# Designing a minibinder for SarZ

The target is the HTH-type transcriptional regulator SarZ from Bacillaceae.

Target sequence: MDVEFFNECWTDLYYFLHYKHEEKLTHQNVRCMQAVKKKTKASVADLAKVLGVTHHSASEHVKRLMEKGYLQKERSPIDKRTVYVKLTETGEEVLKRNSELDDQKLKIVLDHLSEEEQLSAMAVFKKLREEARNVYGR

Starting binder: QSEEELEEEDKLIDKLDEEIAELSHELYERADSEGTNSEKFKKYMKAWVYLNTIWMQGKYTLEEYKEMIEEAKRVLQ

All structures here are computer models, and every binding outcome is predicted from them rather than measured.

## Trial 1

Problem: Tyr28, in the binder's first helix, rests against the target's Tyr15 and His18. What does Y28Q do?

Solution: Predicted affinity rises, making this the best design so far. Gln28 hydrogen-bonds to the target's His18 and His21 backbone, while binder Asp32 gains bonds to target Tyr15 and Lys20. A flexible amide probably suits this polar edge better than a ring.

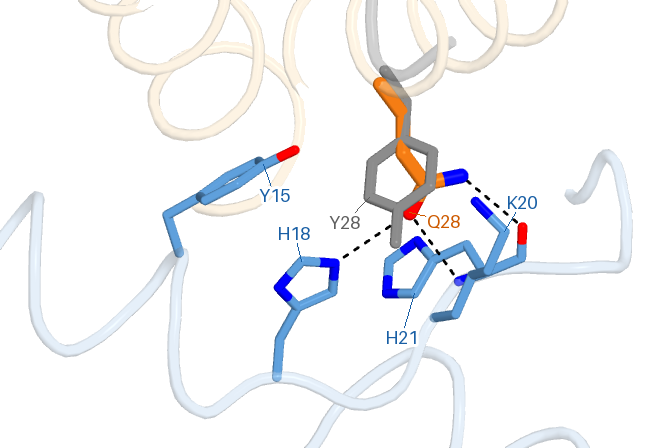
Y28Q near target Tyr15, His18, Lys20 and His21, with the old side chain gray, the new orange and target residues blue. Here and below, any dashes link polar atoms that lie close in one sampled model; some don't hold up in repeat predictions, and the text doesn't count them.

## Trial 2

Problem: Binder Glu7 lies against target Thr54 and His56, while Tyr65, in helix 3, grazes target His27 and Gln28. How does E7L+Y65R fare?

Solution: The predicted loss is large, and both mutations are dropped. Leu7 keeps the same neighbors, Arg65 only brushes target Gln28, and binder Asp17 loses hydrogen bonds to target Thr26 and His27. That disruption may explain the loss, though neither mutation can be singled out.

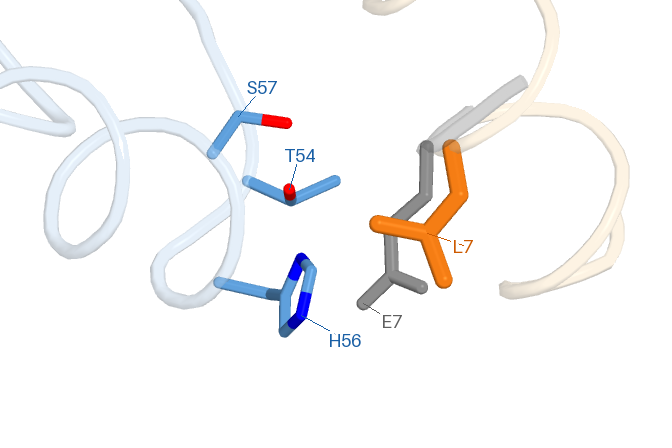
E7L beside target Thr54, His56 and Ser57.

## Trial 3

Problem: Binder Asp14 hydrogen-bonds to target His61 and forms a salt bridge with Arg64. What happens when D14N removes its charge?

Solution: Predicted affinity holds steady, so Asp14 stays. Asn14 keeps the hydrogen bond but loses the salt bridge, which apparently contributes little.

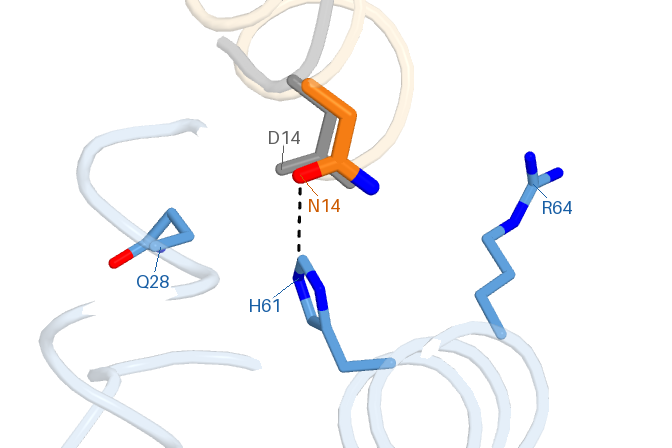
D14N with target Gln28, His61 and Arg64.

## Trial 4

Problem: Binder Ala31 touches target Tyr15. What is the effect of A31G?

Solution: There is no clear predicted change, and alanine is retained. Gly31 hardly reaches the ring, and binder Asp32 loses its hydrogen bond to it. Both contacts seem dispensable.

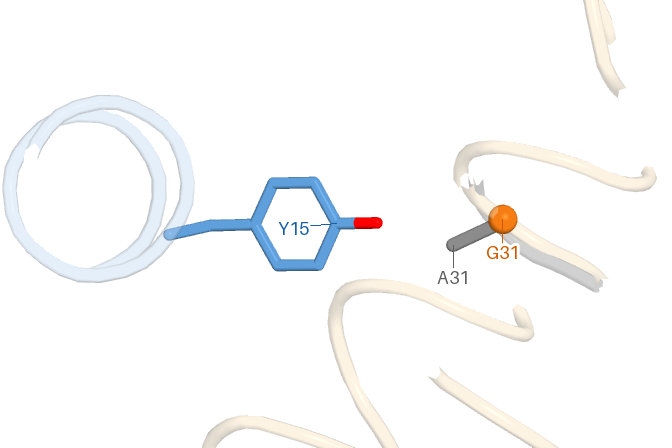
A31G next to target Tyr15.

## Trial 5

Problem: E7K reverses the charge of binder Glu7, which sits against target Thr54 and His56. Does it matter?

Solution: Predicted affinity is about the same, so Glu7 remains. Lys7 meets the same residues, suggesting that this contact does not depend on the sign of the charge.

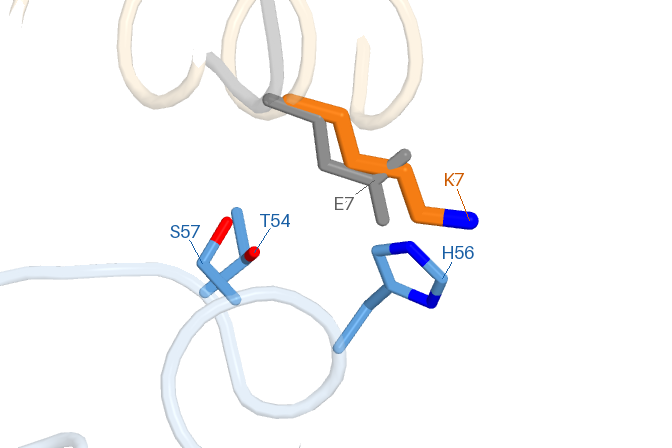
E7K alongside target Thr54, His56 and Ser57.

## Trial 6

Problem: Binder Asp10 touches target Val53 and hydrogen-bonds to Thr54 and Ser57. Binder Glu22 pairs with target Lys24. What follows from D10E+E22D?

Solution: Predicted affinity stays level, and neither mutation is kept. Glu10 preserves the hydrogen bonds and Asp22 the salt bridge. Binder Glu18 also pairs with Lys24, while Asp14 loses its bond to target His61. Both sites appear to accept either acid.

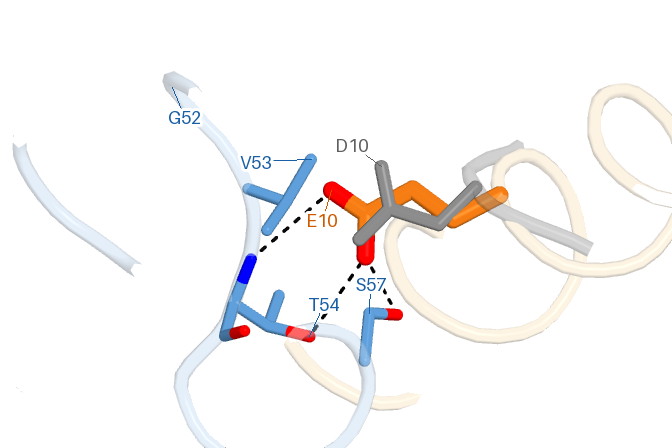
D10E among target Gly52, Val53, Thr54 and Ser57.

## Trial 7

Problem: In the binder's second helix, Met45 contacts target Thr11 and Tyr15, and Trp48 contacts target Tyr14, Tyr15, His18 and His21. How does M45S+W48F compare?

Solution: This is a predicted gain, and the pair joins Y28Q in the best design so far. Ser45 keeps Tyr15, and Phe48 keeps all its neighbors except Tyr14. Binder Lys46 now reaches target Thr11, and the backbone of binder Gln28 bonds to Tyr15. Smaller side chains may let the helices settle more snugly, but the credit cannot be divided.

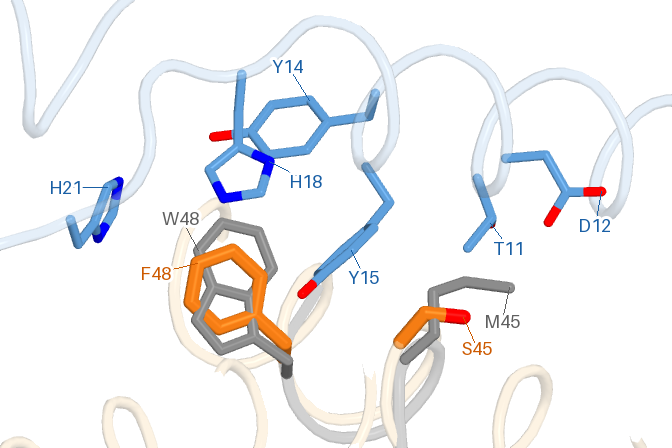
M45S+W48F facing target Thr11, Tyr14, Tyr15, His18 and His21.

## Trial 8

Problem: Binder Glu22 leans on target Lys24 and forms a salt bridge with it. What does E22D do alone?

Solution: Predicted affinity is essentially unchanged, and Glu22 stays. Asp22 keeps the bridge, and binder Glu18 joins in as His25 loses contact with the lysine. A flexible lysine can probably accommodate either acid.

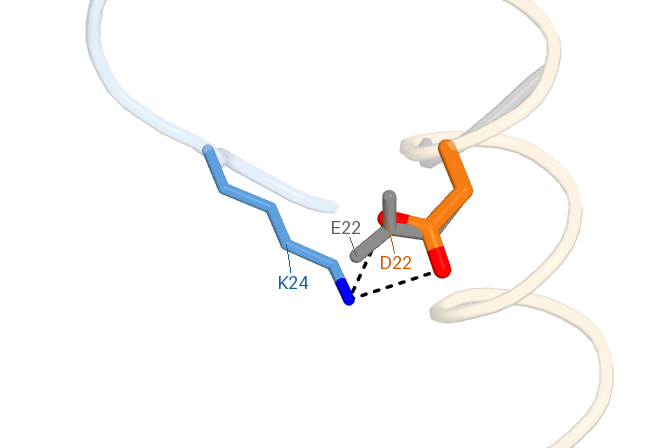
E22D opposite target Lys24.

## Trial 9

Problem: Binder Glu7 borders target Thr54 and His56, and binder Glu29 forms a salt bridge with target Lys20. What comes of E7M+E29P?

Solution: Predicted affinity falls, so both are discarded. Met7 keeps the same partners, but Pro29 makes no lasting contact, and salt bridges to target Lys24 and Arg64 also vanish. Proline may distort helix 1, although a cost from methionine cannot be excluded.

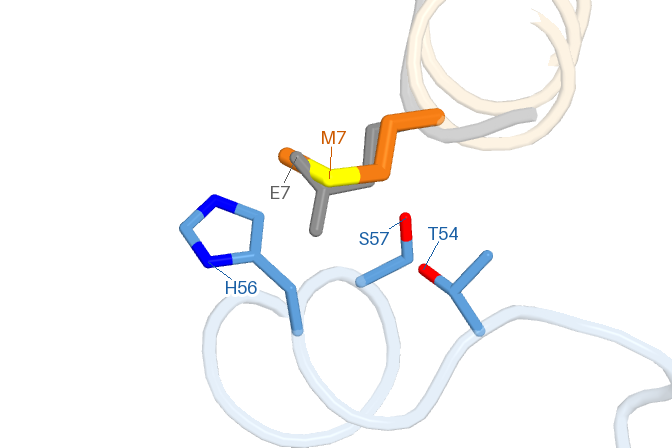
E7M near target Thr54, His56 and Ser57.

## Trial 10

Problem: Binder Gln28 touches target Lys20 and hydrogen-bonds to Tyr15, His18 and the His21 backbone. How does Q28F perform?

Solution: A predicted loss results, and glutamine stays. Phe28 rests on Tyr15 and His18 as the original tyrosine did, without glutamine's hydrogen bonds. Since both rings trail the amide, this site appears to reward polar bonding over aromatic bulk.

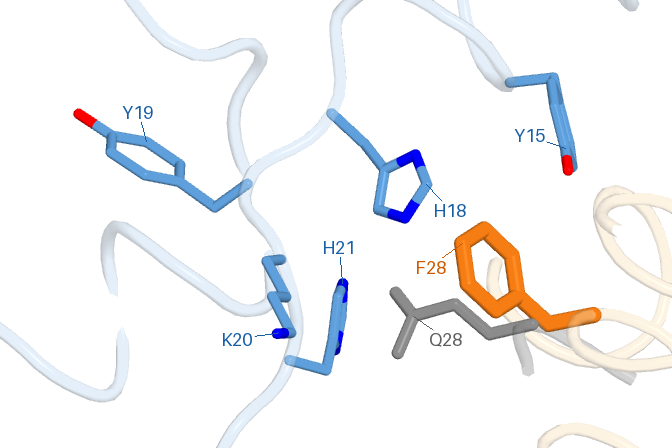
Q28F with target Tyr15, His18, Lys20 and His21.

## Trial 11

Problem: Binder Asp17 hydrogen-bonds to target Thr26 and the backbone of His27 and Gln28. Binder Phe41 lies against target Tyr15 and Phe16. What does D17S+F41Q do?

Solution: Predicted affinity falls, and the pair is set aside. Ser17 only skims its partners, Gln41 loses Phe16, and binder Asp10 trades its bonds to target Thr54 and Ser57 for one to His61. Losing either the carboxylate's hydrogen bonds or the ring's nonpolar contact could be responsible.

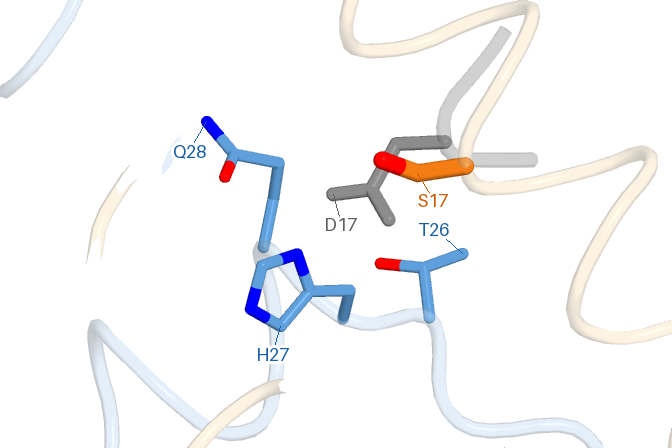
D17S beside target Thr26, His27 and Gln28.

## Trial 12

Problem: Binder Asp17 bonds to the target's Thr26–Gln28 stretch, and binder Ile54 touches target His27. What is the result of D17A+I54M?

Solution: The pair brings a predicted loss and is not kept. Met54 still meets His27, but Ala17 merely touches Thr26, and binder Glu22 loses target Lys24. Aspartate's missing hydrogen bonds are a likely cause, since a carboxylate suits backbone NH groups at the start of a helix, but the mutation is not tested alone.

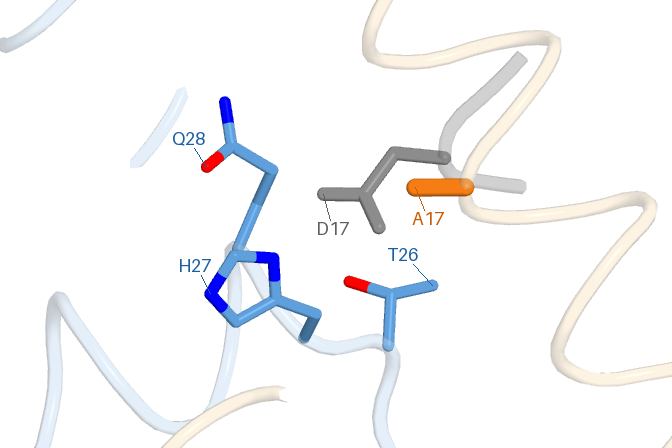
D17A facing target Thr26, His27 and Gln28.

## Trial 13

Problem: Binder Glu18 contacts target Thr26, and binder Phe41 contacts target Tyr15 and Phe16. How does E18H+F41I turn out?

Solution: Predicted affinity falls, so neither carries forward. His18 in the binder still touches Thr26, whereas Ile41 has no persistent target contact. Isoleucine may be too short to reach the aromatic patch, though the histidine could also contribute.

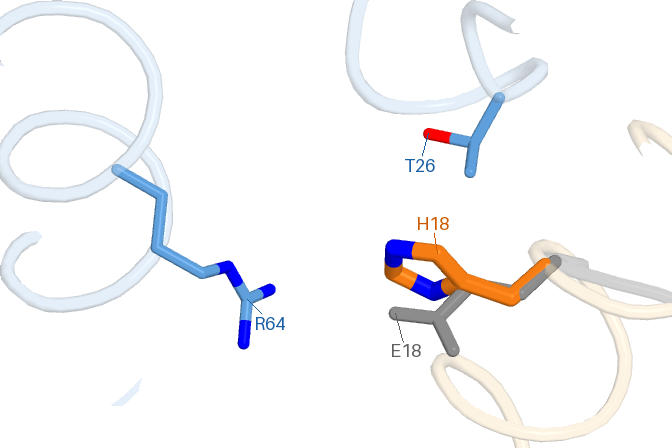
E18H near target Thr26 and Arg64.

## Trial 14

Problem: Binder Glu18 sits against target Thr26, and binder Ser45 against target Tyr15. What happens with E18S+S45Y?

Solution: The outcome is a predicted loss, and both are dropped. Ser18 scarcely reaches Thr26. Tyr45 adds contact with target Thr11 and a hydrogen bond to Asp12, but binder Thr36 and Lys46 lose their contacts, and Gln28 its bond to Tyr15. The ring may crowd its neighbors, or the loss of Glu18 may matter.

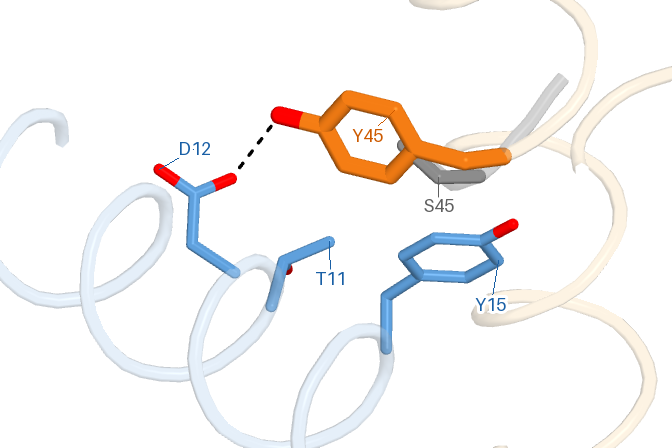
S45Y against target Thr11, Asp12 and Tyr15.

## Trial 15

Problem: Ala47, in the binder's second helix, has no regular contact with the target. What does A47M change?

Solution: Predicted affinity hardly moves, so alanine remains. Met47 does not engage the target either, probably explaining the tolerance. Contacts shift further along the helix, with no apparent net effect.

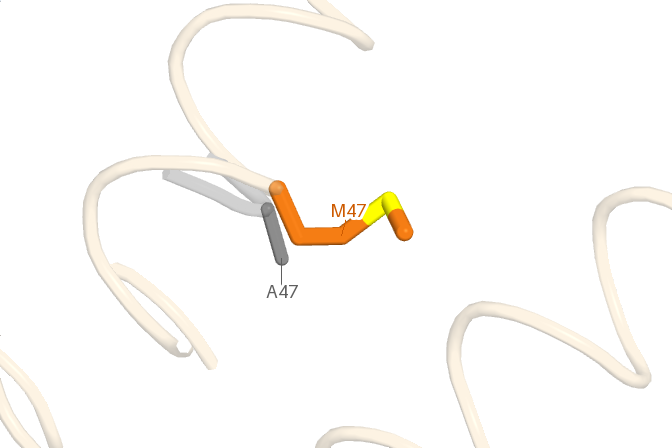
A47M, with no target residue close enough to be drawn.

## Trial 16

Problem: Binder Asp14 bonds to target His61 and Arg64, while binder Ser45 touches target Tyr15. How does D14E+S45Y fare?

Solution: Predicted affinity falls, and the mutations are discarded. Glu14 keeps only the Arg64 salt bridge. Tyr45 again reaches target Thr11 and Asp12, and binder Gln28 again loses its bond to Tyr15. The recurrence points toward bulk at position 45, without isolating it.

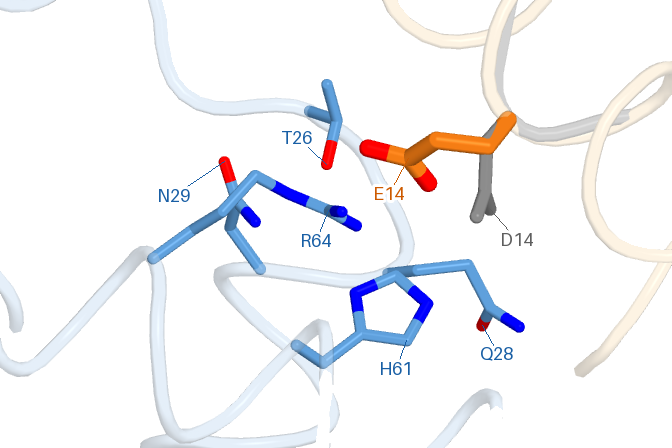
D14E with target Gln28, His61 and Arg64.

## What SarZ wants from a binder

The best design overall comes from trial 7. It carries Y28Q+M45S+W48F and has higher predicted affinity than the starting binder.

Final binder: QSEEELEEEDKLIDKLDEEIAELSHELQERADSEGTNSEKFKKYSKAFVYLNTIWMQGKYTLEEYKEMIEEAKRVLQ

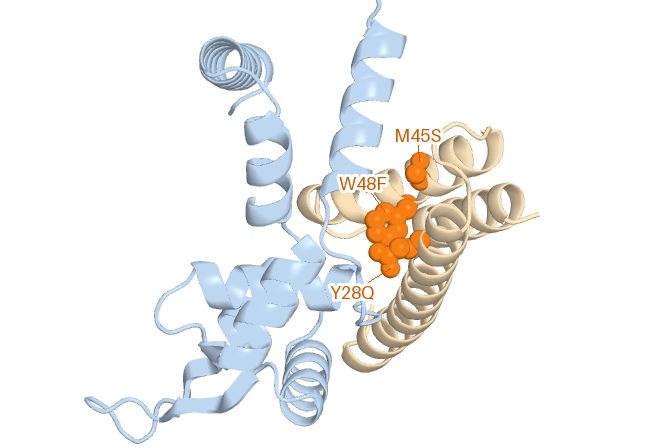
The final complex, with the target pale blue, the binder pale orange and side chains that differ from the start as orange spheres.

Along binder helix 1, the predictions favor polar side chains. The clearest case is glutamine at 28, bonding to target His18 and His21. They also support keeping Asp17 against the target's Thr26–Gln28 stretch, although it is only ever changed alongside another residue. Either acid serves at 10, facing target Thr54 and Ser57, and at 22, facing Lys24. Charge seems less important at 7 and 14.

Along helix 2, the predictions favor modestly sized contacts around target Tyr15: Phe41 and the combination of Ser45 with Phe48. Binder Val49 and Trp55 also make broad contacts, around target Tyr14 and from His27 to Gln34 respectively, but are untested.

The predictions disfavor an aromatic ring at 28. Paired mutations also suggest avoiding proline at 29, small residues at 17, replacement of Phe41, tyrosine at 45 and, above all, the combination E7L+Y65R.